# Mutations in an antibody Fv against a DUF721 domain-containing protein

The target is the DUF721 domain-containing protein from a Bacteroidales bacterium.

Target sequence: MKRTEPQSIGEVMRQAIDSLNMREGLDKARAVDAWQKIAGQHLGAACGRPTVRGNMLIIPVDSAALRQELNLRRSSILRDINARVGSEIISEIRFVGTRKPWA

Starting Fv, numbered sequentially along its heavy (H:) and light (L:) chains: VH: EVKLLESGPGLVQPSQTLSLTCTVSGFSSLLDSFSWVRQPPGKGLEWIAAIITLGDTKYNSALKSRLSINRDTSKSQVFLKMNSLQTEDTAIYFCTRGIIIMNKFYWGPGTMVTVSS VL: DIQMTQSPPSLSASLGDKVTITCQASQDTNYQLAWYQQKPGKAPRQLIRYDYIRELGTPSRFSGSGSGRDFSFSISNVASEDIASYYCLQNRPPATFGAGTKLEIK

All structures here are computed, so every effect on binding is a prediction rather than a measurement.

## The heavy-chain loops and CDR-L2

The first variant, H:I52L/L:D51I, has lower predicted affinity than the starting design, which remains the baseline. It moves a side-chain branch in CDR-H2 and replaces a charge in CDR-L2 with a hydrophobic group. Neither Fv can be placed reliably on the target, so contacts cannot explain the difference.

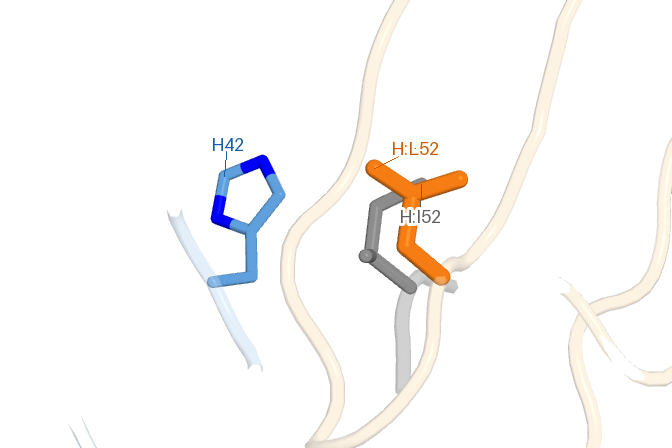
H:I52L near target H42, with the old side chain in gray, the new one in orange and target residues in blue. In every panel, a dashed line is a polar contact in that particular model; a bond that most other predictions lack is treated as absent in the text.

With H:S29Y/H:L31M/H:I99Q/H:I101V, predicted affinity is again lower. CDR-H1 gains an aromatic ring and a flexible methionine, while CDR-H3 loses hydrophobic surface. The binding mode stays uncertain, and no individual mutation can be blamed.

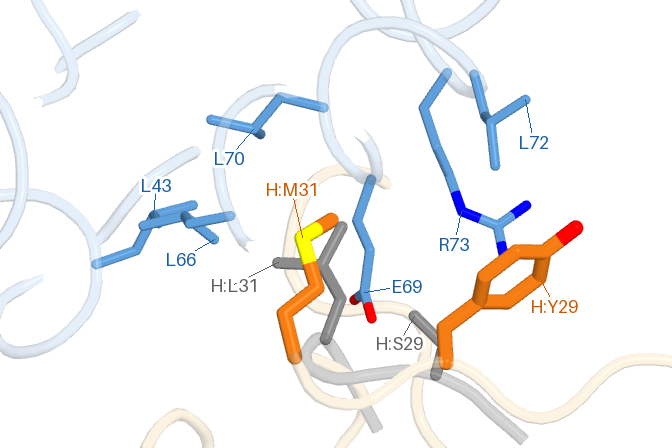
H:L31M and H:S29Y with target L43, L66, E69, L70, L72 and R73.

H:I101K alone also lowers predicted affinity. Lysine brings to CDR-H3 a charge that would be costly to bury, but without a dependable complex before or after, this explanation is conjecture.

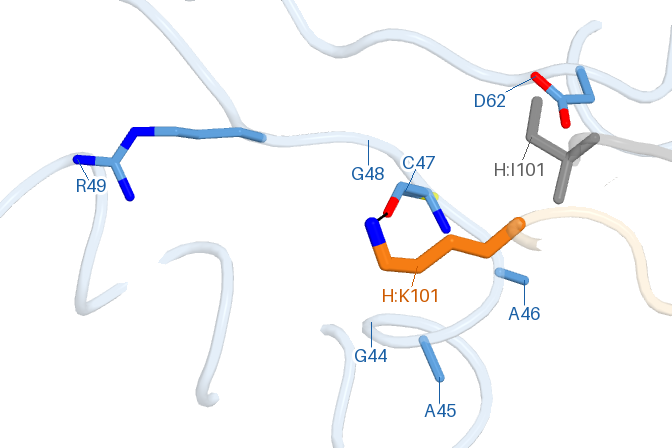
H:I101K with target G44 to R49 and D62, the old binder superposed on the new pose.

H:G55A gives higher predicted affinity and becomes the baseline. The previously unplaced Fv now adopts a well-defined position, with H:A55 of CDR-H2 resting against target H42. Alanine offers a methyl group to the histidine and restricts a backbone that glycine leaves flexible; either effect may help the loop settle.

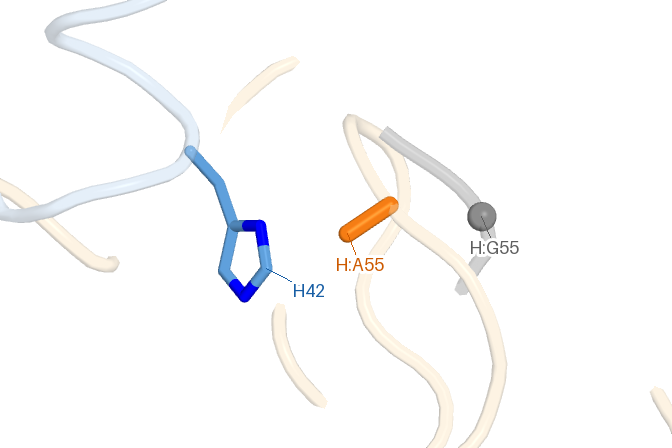
H:G55A beside target H42, the old binder superposed on the new pose.

On this baseline, H:I101V lowers predicted affinity. The isoleucine lies against a hydrophobic patch formed by target W35, I38, A39, L43 and I77, whereas the valine variant has no reliable placement. Valine keeps the branching but is a carbon smaller, which suggests that the interface at this stage depends on isoleucine's extra reach.

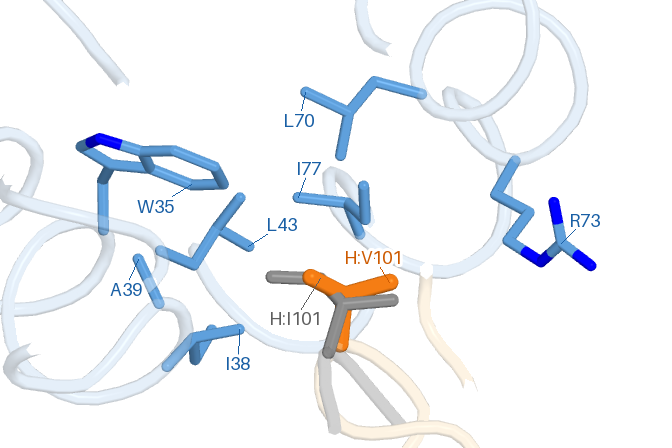
H:I101V with target W35, I38, A39, L43, L70, R73 and I77.

Predicted affinity is lower for H:I101L as well. The packing of isoleucine on the same patch again gives way to an uncertain complex. Since leucine matches isoleucine in size and closely in hydrophobicity, the position of the branch probably matters.

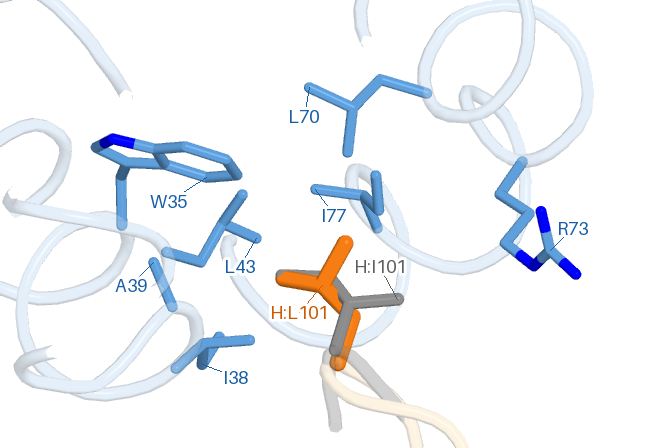
H:I101L with target W35, I38, A39, L43, L70, R73 and I77.

The combination H:I52L/H:K58N/H:I99L/L:N30Y has much lower predicted affinity. In the baseline, H:I52 leans on target H42 and L:N30 on K37, while H:K58 and H:I99 only graze H42 and R73, respectively. The variant lacks a clear binding mode. Altered shape beside H42 or a bulky ring beside K37 could be responsible, but the effects cannot be separated.

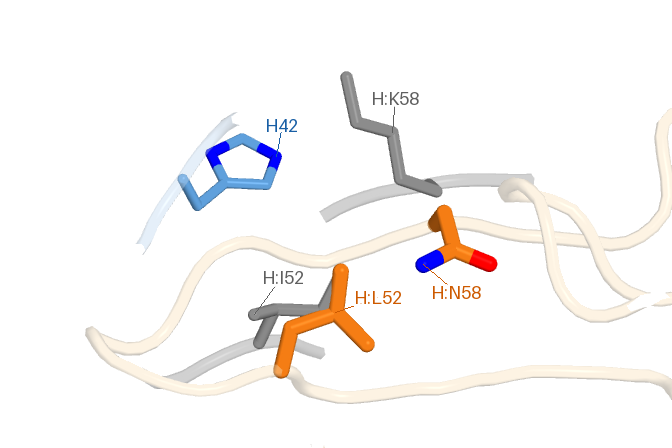
H:I52L and H:K58N near target H42.

## CDR-L1 and the surrounding loops

L:Y31W yields higher predicted affinity and is carried forward. Tyrosine at this CDR-L1 position contacts target K37, I38 and R84; tryptophan keeps these partners and extends to A34 and D80. The larger indole plausibly bridges the two helical segments better, covering both hydrophobic residues and the aliphatic stems of charged ones. Elsewhere, L:I53 meets target D80, and H:I101 exchanges its contact with A39 for L70 and R73.

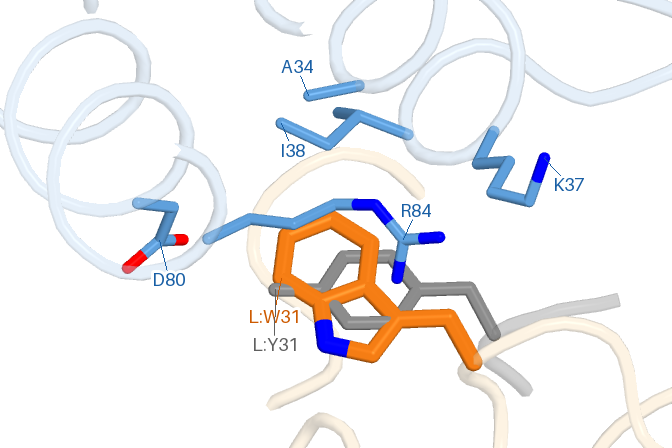
L:Y31W with target A34, K37, I38, D80 and R84.

Predicted affinity is higher again with H:D32Y/H:M102S, and both mutations join the baseline. In CDR-H1, an aspartate with no stable partner becomes a tyrosine that brushes target R73. In CDR-H3, a methionine lying against R73 becomes a serine just within reach of D80. H:I99 also loses R73, and H:I101 loses L70. These mostly diminished contacts do not explain the gain, and neither mutation can be credited alone.

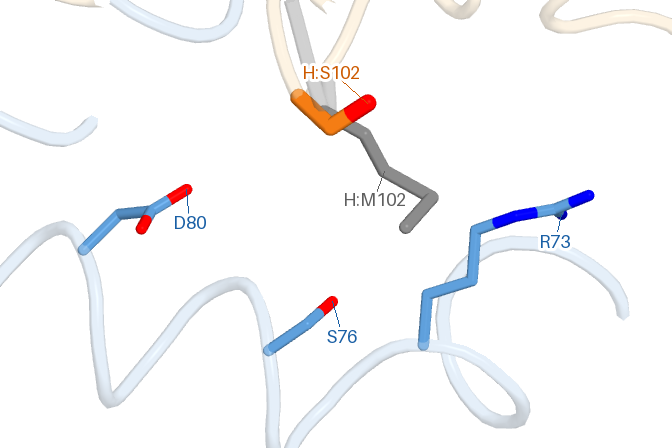
H:M102S with target R73, S76 and D80.

L:D51A makes predicted affinity much lower. Neither aspartate nor alanine at this CDR-L2 position holds a persistent contact with the target, so the cause is presumably indirect. L:N30 comes away from target K37 while H:I101 regains L70, hinting that the aspartate helps to arrange the light-chain loops.

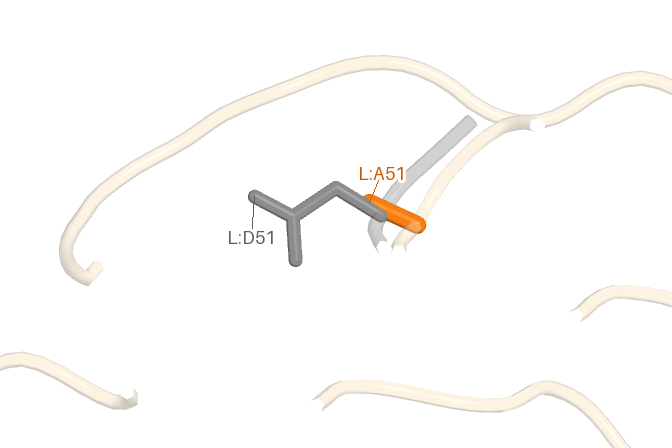
L:D51A, with no target residue near enough to be drawn.

Much lower predicted affinity also follows H:L30H/H:I100W/L:R49K/L:Y52L. In the baseline, H:L30 covers target A65 and L66 and shares a backbone hydrogen bond with E69, while the framework residue L:R49 forms a salt bridge with D80. H:I100 lightly touches I38 and L43, as L:Y52 does A83 and R84. The variant cannot be positioned with confidence. A polar ring on a hydrophobic surface, crowding by tryptophan and altered salt-bridge geometry are all possible causes.

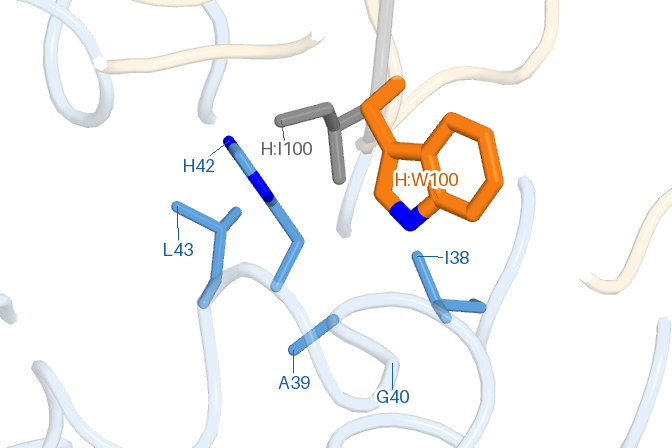
H:I100W with target I38, A39, G40, H42 and L43.

## CDR-H3 and its neighbors

For H:F34Y/H:I101V/H:N103A/L:E55V, predicted affinity is higher, and the whole set enters the baseline. H:V101 retains the contacts of isoleucine with target I38 and I77 but gives up R73. The other mutated positions have no lasting target contact before or after. Meanwhile, L:P93 in CDR-L3 comes to rest on target H42, and L:I53 leaves A83.

Because H:I101V alone is unfavorable on an earlier baseline, its acceptance here probably depends on the accompanying mutations or on those adopted in between. The result does not show that valine itself is an improvement.

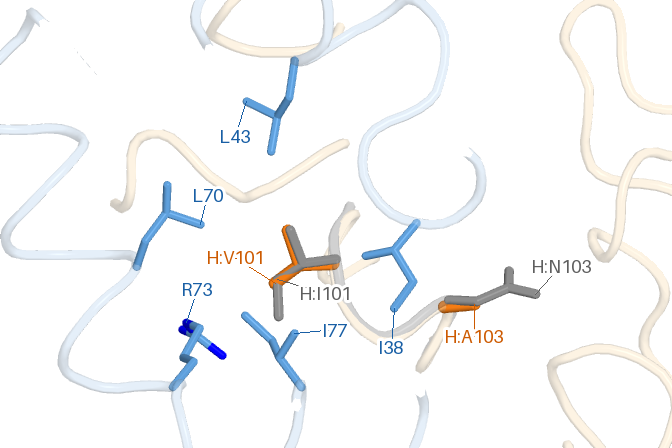
H:I101V and H:N103A with target I38, L43, L70, R73 and I77.

Shortening two side chains in H:L54V/H:I100A leaves predicted affinity much lower. H:L54 in CDR-H2 reaches target L66, which valine fails to do. H:A100 sits against H42 but lacks the glancing contacts of isoleucine with I38 and L43. Both H:A55 and L:P93 separate from H42, although H:V101 gains L70. The smaller residues appear to sacrifice hydrophobic coverage and disturb the packing around the histidine.

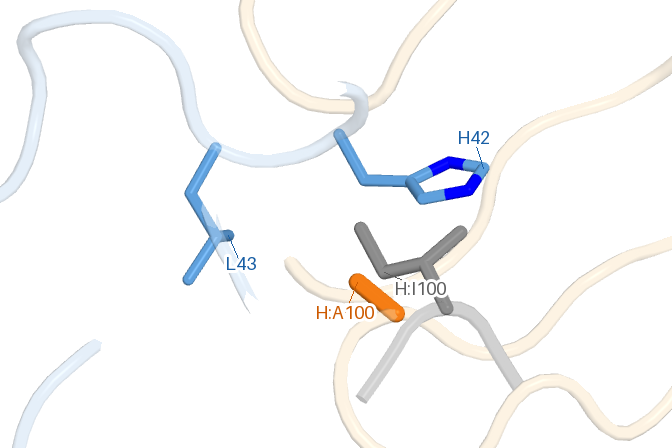
H:I100A with target H42 and L43.

The variant H:I100L/L:Y52W/L:I53T/L:P93L likewise shows much lower predicted affinity. H:L100 still skims target I38 and L43 but no longer H42. L:W52 engages R84 more fully than tyrosine does, and L:Y50 gains a backbone hydrogen bond with that residue. However, L:T53 loses the contact of isoleucine with D80, and L:L93 that of proline with H42. H:V101 and L:W31 both leave I38, and L:W31 also leaves D80. The gains at R84 seem too small to offset this wider loosening.

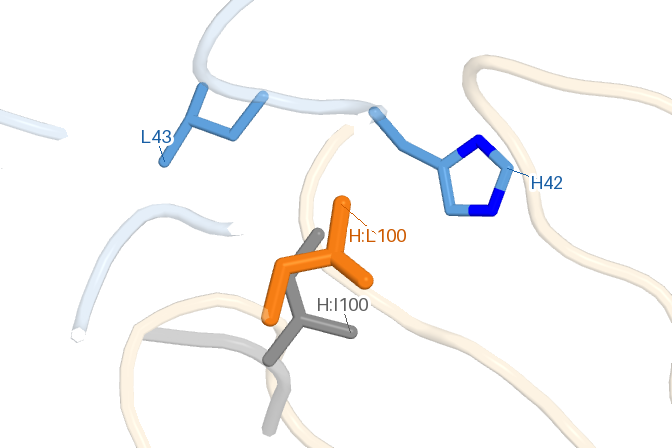
H:I100L with target H42 and L43.

## CDR-H1 and CDR-H3

With H:S29V alone, predicted affinity is much lower. The CDR-H1 serine forms a hydrogen bond with target E69, and with valine the complex is no longer well defined. Valine has no hydroxyl to offer the carboxylate and is also bulkier, so either lost bonding or crowding could account for the result.

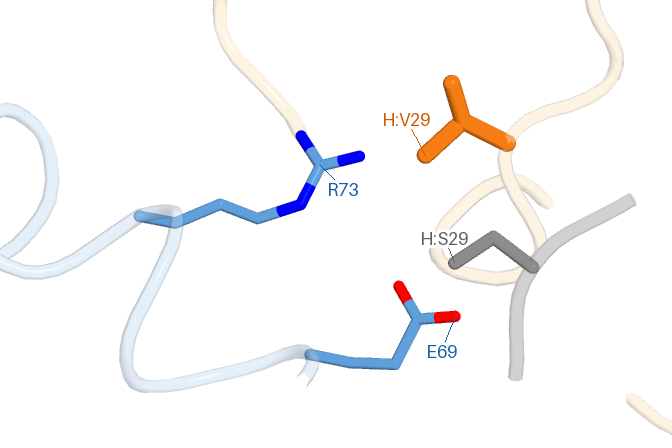
H:S29V with target E69 and R73, the variant superposed on the earlier design's pose.

H:V101S also results in much lower predicted affinity. Serine keeps the contact with target I77 and makes a hydrogen bond to D80, but loses I38. The Fv shifts, parting H:L54 from L66 and H:A55 from H42. The new polar bond apparently cannot replace the hydrophobic anchoring of valine, and the consequences extend to CDR-H2.

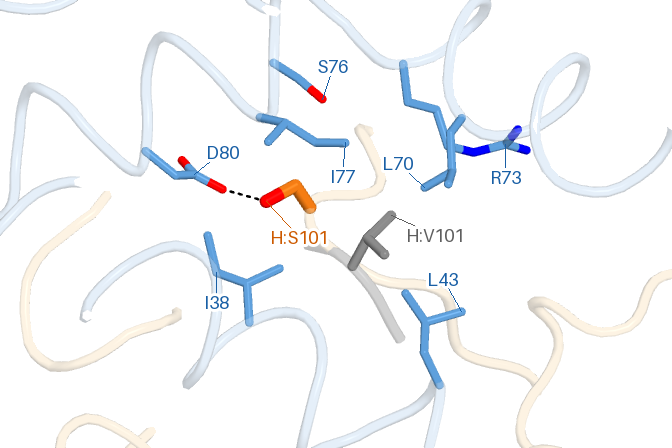
H:V101S with target I38, L43, L70, R73, S76, I77 and D80.

Predicted affinity for H:S29A is much lower than for the baseline. The hydroxyl available to target E69 is removed, and the placement of the Fv again becomes uncertain. Alanine is smaller than serine, so crowding is unlikely; loss of the hydrogen bond is the simplest explanation that fits both alanine and valine.

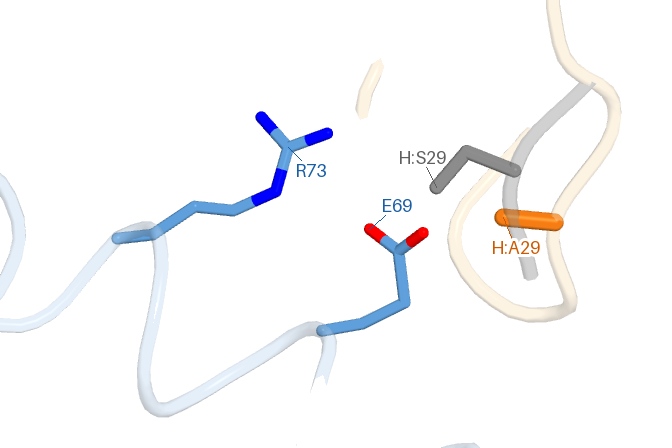
H:S29A with target E69 and R73.

## The interface as a whole

The best design carries H:D32Y/H:F34Y/H:G55A/H:I101V/H:M102S/H:N103A/L:Y31W/L:E55V. Its predicted affinity is much higher than that of the starting Fv, and its interface is modeled with confidence.

Final sequences: VH: EVKLLESGPGLVQPSQTLSLTCTVSGFSSLLYSYSWVRQPPGKGLEWIAAIITLADTKYNSALKSRLSINRDTSKSQVFLKMNSLQTEDTAIYFCTRGIIVSAKFYWGPGTMVTVSS VL: DIQMTQSPPSLSASLGDKVTITCQASQDTNWQLAWYQQKPGKAPRQLIRYDYIRVLGTPSRFSGSGSGRDFSFSISNVASEDIASYYCLQNRPPATFGAGTKLEIK

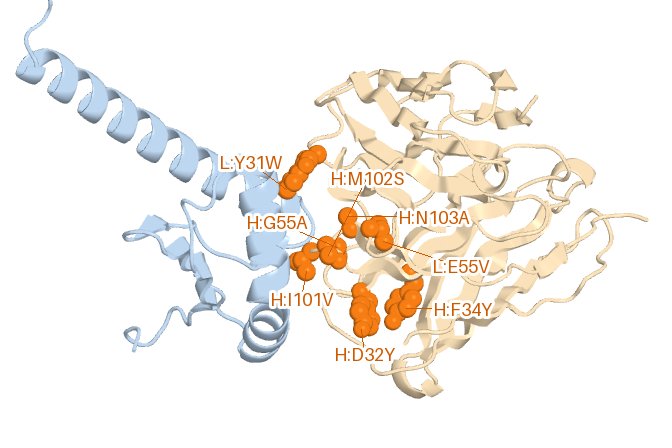
The whole final complex, with the target in pale blue, the binder in pale orange and side chains that differ from the start as orange spheres.

The predictions favor a binder that covers the hydrophobic faces of the target's helices with closely fitting side chains. Target I38 is central. It is met by L:W31, whose large aromatic ring also spans A34, K37, D80 and R84, and by a β-branched hydrophobic residue at H:101 that also reaches I77: isoleucine or, in a suitable background, valine. The leucines H:L30, H:L31 and H:L54 cover the surface around target L66. Target H42 is flanked by the nonpolar H:I52, L:P93 and H:A55, where alanine is preferred to glycine.

Among polar contacts, the predictions most clearly favor a serine at H:29 bonded to target E69. The salt bridge from L:R49 to D80 and a hydrogen bond from L:Q32 to the backbone of K37 are also present, although no variant tests either alone. Aspartate at L:51 is favored despite having no stable target contact.

The predictions argue against lysine, serine or leucine at H:101 and against removing the H:S29 hydroxyl. Less directly, since the evidence comes from combined mutations, they disfavor replacing H:I100 or thinning the packing around target H42 and L66. A new hydrogen bond is not expected to help when it comes at the cost of covering I38.